User: How does a small protein grip a site where oily side chains lie among charges of both signs? Covering the oily parts risks stripping water from charges that then need partners. My target is a DUF1850 domain-containing protein from Paracoccaceae, and the binder is a 68-residue minibinder.

Target sequence: MTGLITGRLVLAALFLSAPASADPVFQAHSADGGVVASLPMPQGQEICLHWAHSVTGGKVADCFQNRDDHLTLTRSYLHDFAAGLGEVEGRGTLTPAQQGGYWIGDIDEALPGNRLKLRTGSSAVGHRLVAGDHTVPLPLQSALTLILTHPN

Starting binder: QEMDASDLFFALLDLIGKDGLEALRKKNGIAKFIHVDMGKLYPRISEKNAKKVKEVFKKALEEVKKKQ

Advisor: The site offers nonpolar target residues such as L49, W51 and L73, the acids D62, E87 and E109, and a basic strand carrying R115, K117 and R119. All structures and outcomes here are computed, and none has been checked by experiment. Each variant mutates the working design, meaning the best binder so far, and is compared with it.

User: What does D7N/R44W do?

Advisor: The modelled interaction gets weaker. Binder D7, in helix 1, starts out paired with target K117, while loop residue R44 forms salt bridges with target D62, E87 and E109. Both charges disappear, a plausible cost, though the variant has no reliable pose to confirm it.

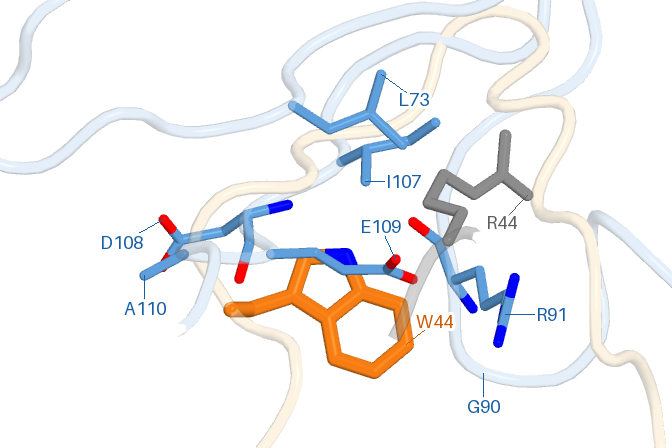
R44W is overlaid on the earlier pose near target L73, R91 and E109, with the old side chain gray, the new one orange and target residues blue. Only one of the repeated predictions is pictured each time, with dashes for its possible hydrogen bonds; the description keeps to bonds found in a majority of the models.

User: And I34V/R44E/A50I?

Advisor: It scores below the starting design. Binder loop residue I34 has no steady partner, and A50 in helix 3 only grazes target P112. R44E is the natural suspect, since it puts an acid where three target acids gather, but the pose is uncertain and the mutations are not separated.

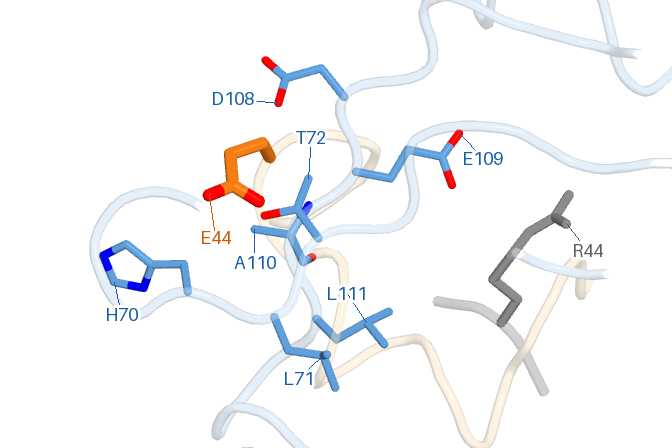
R44E is overlaid on the earlier pose beside target D108 and E109.

User: What about S6L alone?

Advisor: It is expected to hurt. Binder S6 in helix 1 rests against target K117. Leucine adds bulk and removes a hydroxyl, but with no dependable placement for the variant, the contacts leave the loss unexplained.

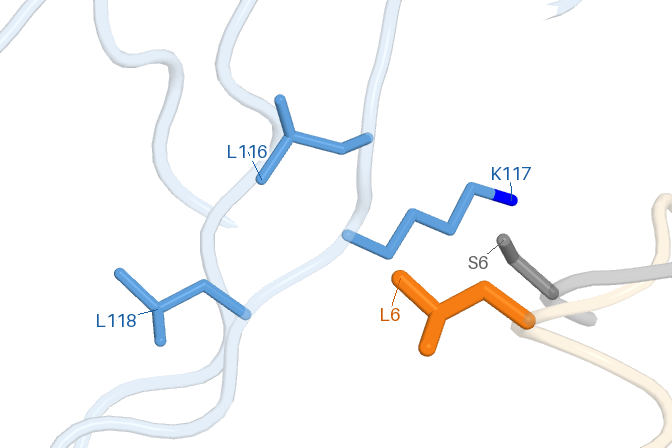
S6L is shown on the earlier pose with target L116, K117 and L118.

User: How does L13E/G39N/A50M fare?

Advisor: The modelled interaction weakens. Binder L13 and A50, both helical, merely brush target R119 and P112, while the backbone of loop residue G39 hydrogen-bonds to target S54. Asparagine might alter that loop, but no clear pose emerges to assign blame.

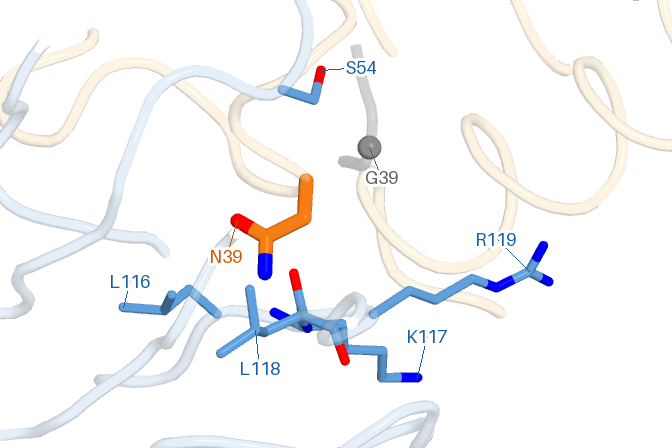
G39N is laid over the earlier pose near target S54 and R119.

User: What happens with G39A/S46A?

Advisor: This pair scores below the starting design. It adds a methyl where the binder backbone meets target S54 and removes the hydroxyl from loop residue S46, which lies against target E109. The binder's placement becomes uncertain, for no evident reason.

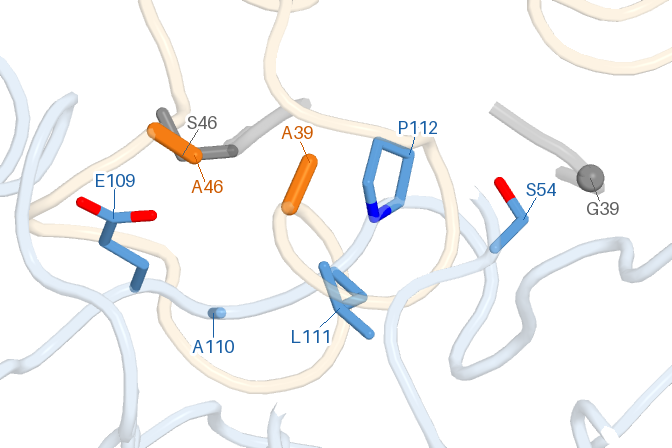
G39A and S46A appear on the earlier pose with target S54 and E109.

User: And S46F by itself?

Advisor: It is expected to hurt here. A large ring replaces the small serine beside target E109, and no trustworthy pose results. Perhaps the loop, in this sequence, cannot accommodate it.

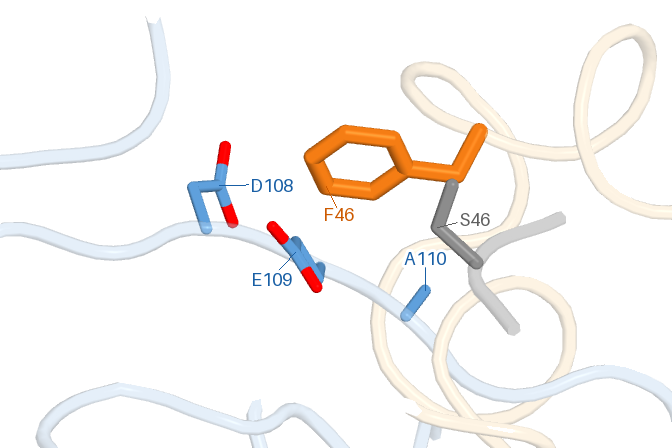
S46F is overlaid on the earlier pose near target D108, E109 and A110.

User: What does G39D/L41A give?

Advisor: The modelled interaction gets stronger, and this becomes the working design. Binder position 39 trades its backbone hydrogen bond to target S54 for light contact with S54 and R119. Binder L41 had a backbone hydrogen bond to target R119, whereas A41 sits against target W51.

Elsewhere, binder D4 pairs with target K117, F10 reaches target L118 and K40 meets target S54, while H35 loses its packing and R44 its salt bridge with target E87. The loop seems to resettle, though neither mutation can take sole credit.

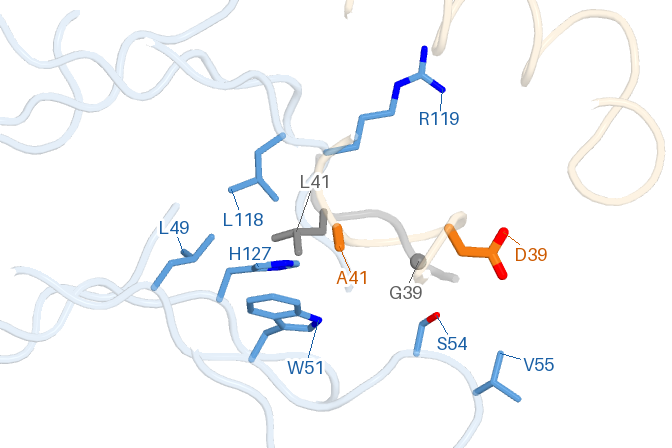
G39D and L41A are shown with target W51, S54 and R119.

User: What about F10K/K32R?

Advisor: It scores far below the working design and cannot be placed reliably. Binder F10 in helix 1 lies across target K117, L118 and R119, and loop residue K32 touches target E87. K32R keeps its charge, so the likelier problem is exchanging a ring for a positive charge beside a basic strand.

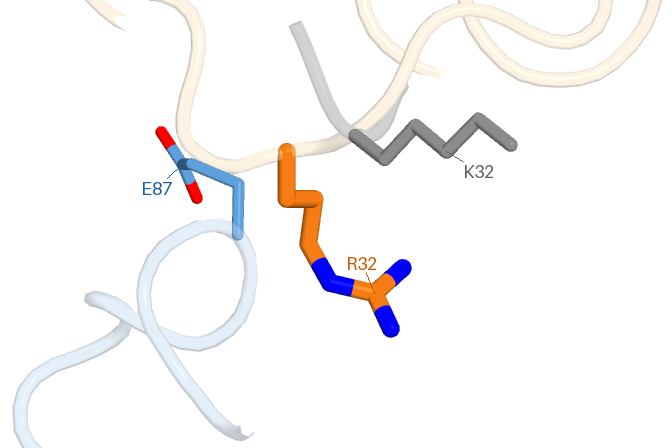
K32R is laid onto the earlier pose next to target E87.

User: And D4G/D14N?

Advisor: The modelled interaction gets much weaker. Binder D4, just ahead of helix 1, pairs with target K117, and D14, within the helix, with target R119. Neutralizing both probably loosens the helix from that strand, although the resulting pose is too uncertain to tell.

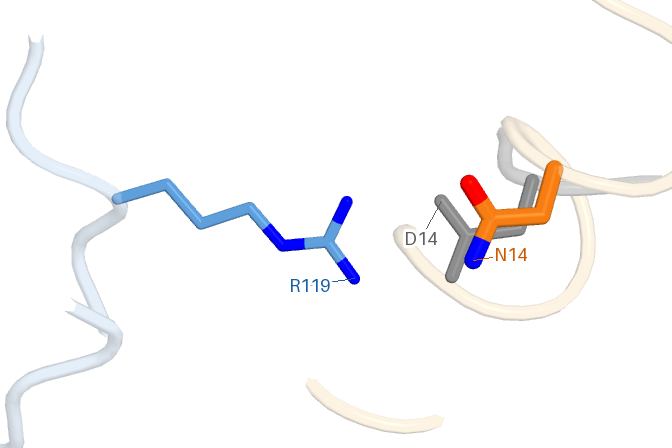
D14N is shown on the earlier pose beside target R119.

User: How does S46F do with G39D/L41A in place?

Advisor: It is expected to hurt badly. Binder S46 still rests on target E109, and substituting the ring again leaves no convincing pose. Those two loop mutations apparently do not make room for it.

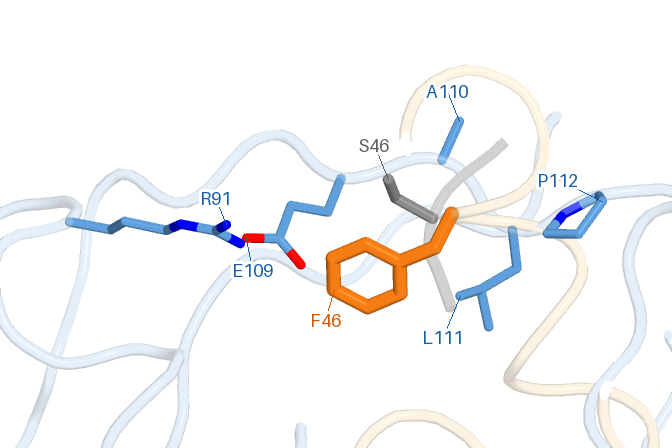
S46F is overlaid on the earlier pose among target R91, E109 and L111.

User: What does K40S do?

Advisor: It scores above the working design and is carried forward. In the binder loop, K40 lies against target S54, G121 and V125, with a backbone hydrogen bond to target H127. Serine only skims that region. Binder M38 gains a backbone hydrogen bond to target S54 and contact with V55, and binder D4 switches from target K117 to R115. Binder D37 and A41 stop packing against target H53 and W51, respectively. The smaller residue may let its neighbors settle more favorably.

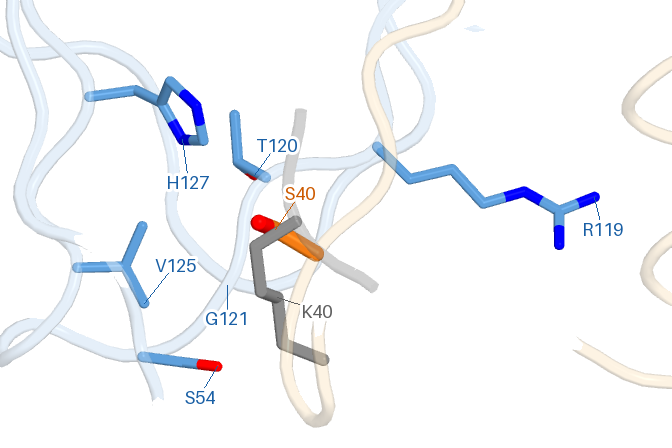
K40S is shown with target S54, G121, V125 and H127.

User: And F10A/A41I/S46F?

Advisor: The modelled interaction becomes far weaker, with no dependable pose. The binder loses its ring against target K117, L118 and R119, gains a branched side chain where its backbone again bonds to target R119, and adds bulk beside target E109. Any of these could contribute.

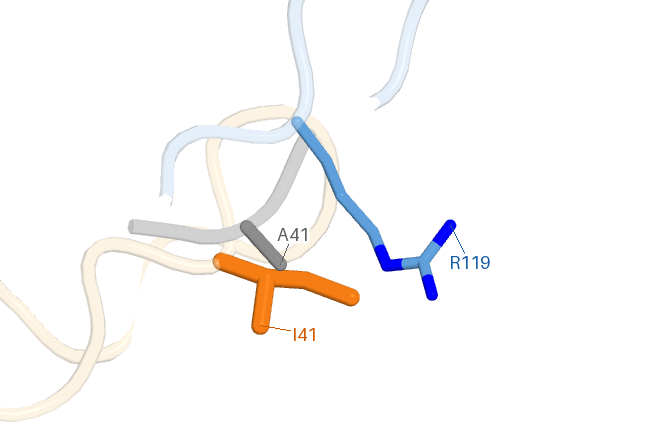
A41I is shown beside target R119.

User: What about S6L on this working design?

Advisor: It scores below it. Where binder S6 touches only target K117, leucine spans R115, L116 and K117, but binder H35 loses its contact with target W51. That distant loss may outweigh the local gain.

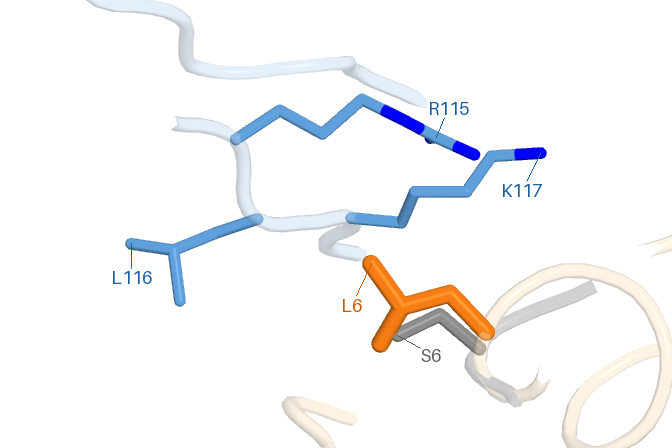
S6L is shown against target R115, L116 and K117.

User: What happens with S6L/H35D/S46F?

Advisor: The modelled interaction gets much stronger, and all three mutations enter the working design. Binder L6 again spans target R115 to K117. Loop residue H35 simply leaned on target W51, whereas D35 nestles against W51, H53 and S54, hydrogen-bonding to W51 and to both the side chain and backbone of S54. Binder F46 extends beyond serine's partner, target E109, to L73, E87, V88 and L111.

The loop's register also changes: binder A31 meets target E87 and I34 engages target W51 and H53, while binder D37 and M38 release target S54. Since S6L and S46F each hurt alone, aspartate, a good hydrogen-bond acceptor, may anchor the loop so that the ring fits. That is an inference, because H35D is not tested alone.

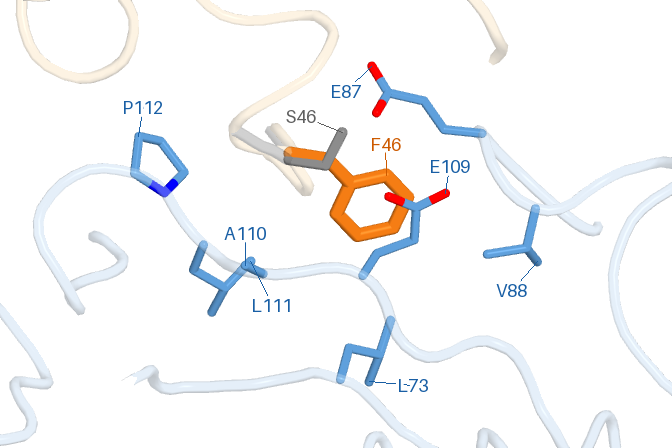
S46F is shown among target L73, E87, V88, E109 and L111.

User: How does S40N/P43F/F46T compare?

Advisor: It scores far below the working design. Binder N40 settles against target V125, and loop position 43 only grazes target K117 with either side chain. Binder T46 hydrogen-bonds to target E109 but gives up the ring's other partners, and R44 loses its bond to the backbone of target L85. The lost nonpolar packing is the likeliest cause.

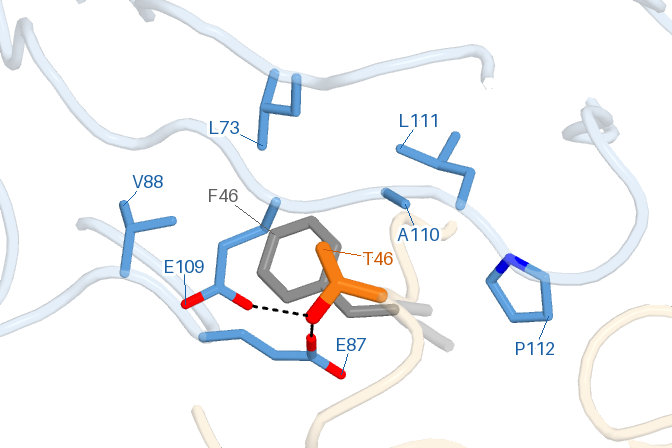
F46T is shown with target L73, V88, E109 and L111.

User: And F10E/S40H/F46N?

Advisor: This is expected to hurt greatly. The binder swaps one ring on the target's basic strand and another near target L73 for polar groups, and enlarges position 40 near target V125. No reliable pose remains. Glutamate complements the strand's charge, but any benefit seems unable to offset the combined losses.

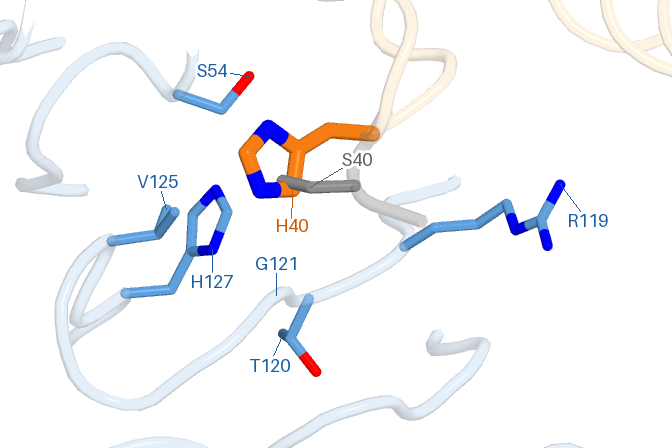
S40H is laid over the earlier pose near target S54, V125 and H127.

User: What about L6D/D39E/F46R?

Advisor: The modelled interaction gets far weaker, and the binder shifts. Its D6 keeps only target K117 of leucine's partners, while E39 goes from glancing contacts to touching target S54 and hydrogen-bonding to S122. Binder R46 forms salt bridges with target E87 and E109, but approaches the positive R91 and abandons L73, V88 and L111. Binder A31 and I34 lose their holds too. The new salt bridges appear not to repay the lost packing.

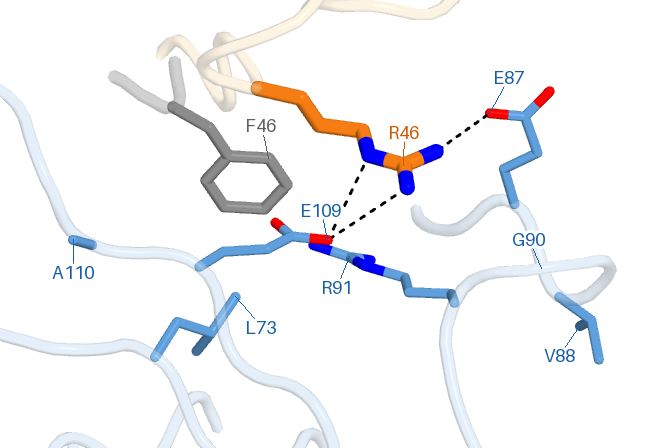
F46R is shown with target E87, R91 and E109.

User: And Y42K/F46I/A50F?

Advisor: It scores far below the working design, with no credible pose. Binder loop residue Y42 lies against target L49, W51 and L116 and hydrogen-bonds to D62. Lysine could pair with that acid but lacks the broad ring. The binder also loses its aromatic at 46 and gains bulk against target P112, so the causes cannot be separated.

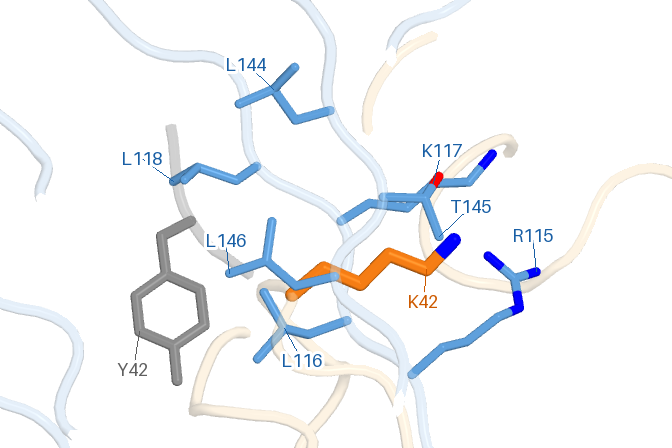
Y42K is overlaid on the earlier pose near target L116, K117 and L118.

User: Which design comes out best overall?

Advisor: The one carrying S6L/H35D/G39D/K40S/L41A/S46F. It scores far above the start, and its interface is predicted with confidence.

Final binder: QEMDALDLFFALLDLIGKDGLEALRKKNGIAKFIDVDMDSAYPRIFEKNAKKVKEVFKKALEEVKKKQ

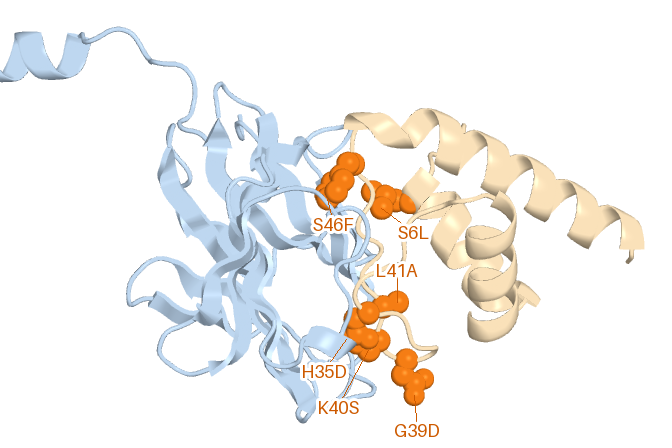
The final complex has the target in pale blue and the binder in pale orange, with side chains that differ from the start as orange spheres.

User: So what does this target want from a binder?

Advisor: Along the target's basic strand, the predictions favor acids combined with nonpolar packing. Binder D4, D7 and D14 pair with target R115, K117 and R119, while binder L6 and F10 lie across the strand.

In the binder's long loop, they favor a short hydrogen-bond acceptor at 35 facing target W51 and S54, and small residues at 40 and 41, with the backbone at 38 and 41 bonding to target R119. Binder Y42 covers the patch around target L49, R44 supplies a positive charge for target D62, and F46 covers target L73, V88 and L111. In helix 3, binder E47 bonds to target A110 through its backbone, and K48 pairs with target E109.

The predictions disfavor variants that strip those charges or replace the rings with small, polar or charged groups, though most of that evidence comes from combined mutations. They also caution against judging a mutation outside its context: binder L6 and F46 are favored here only together and alongside D35.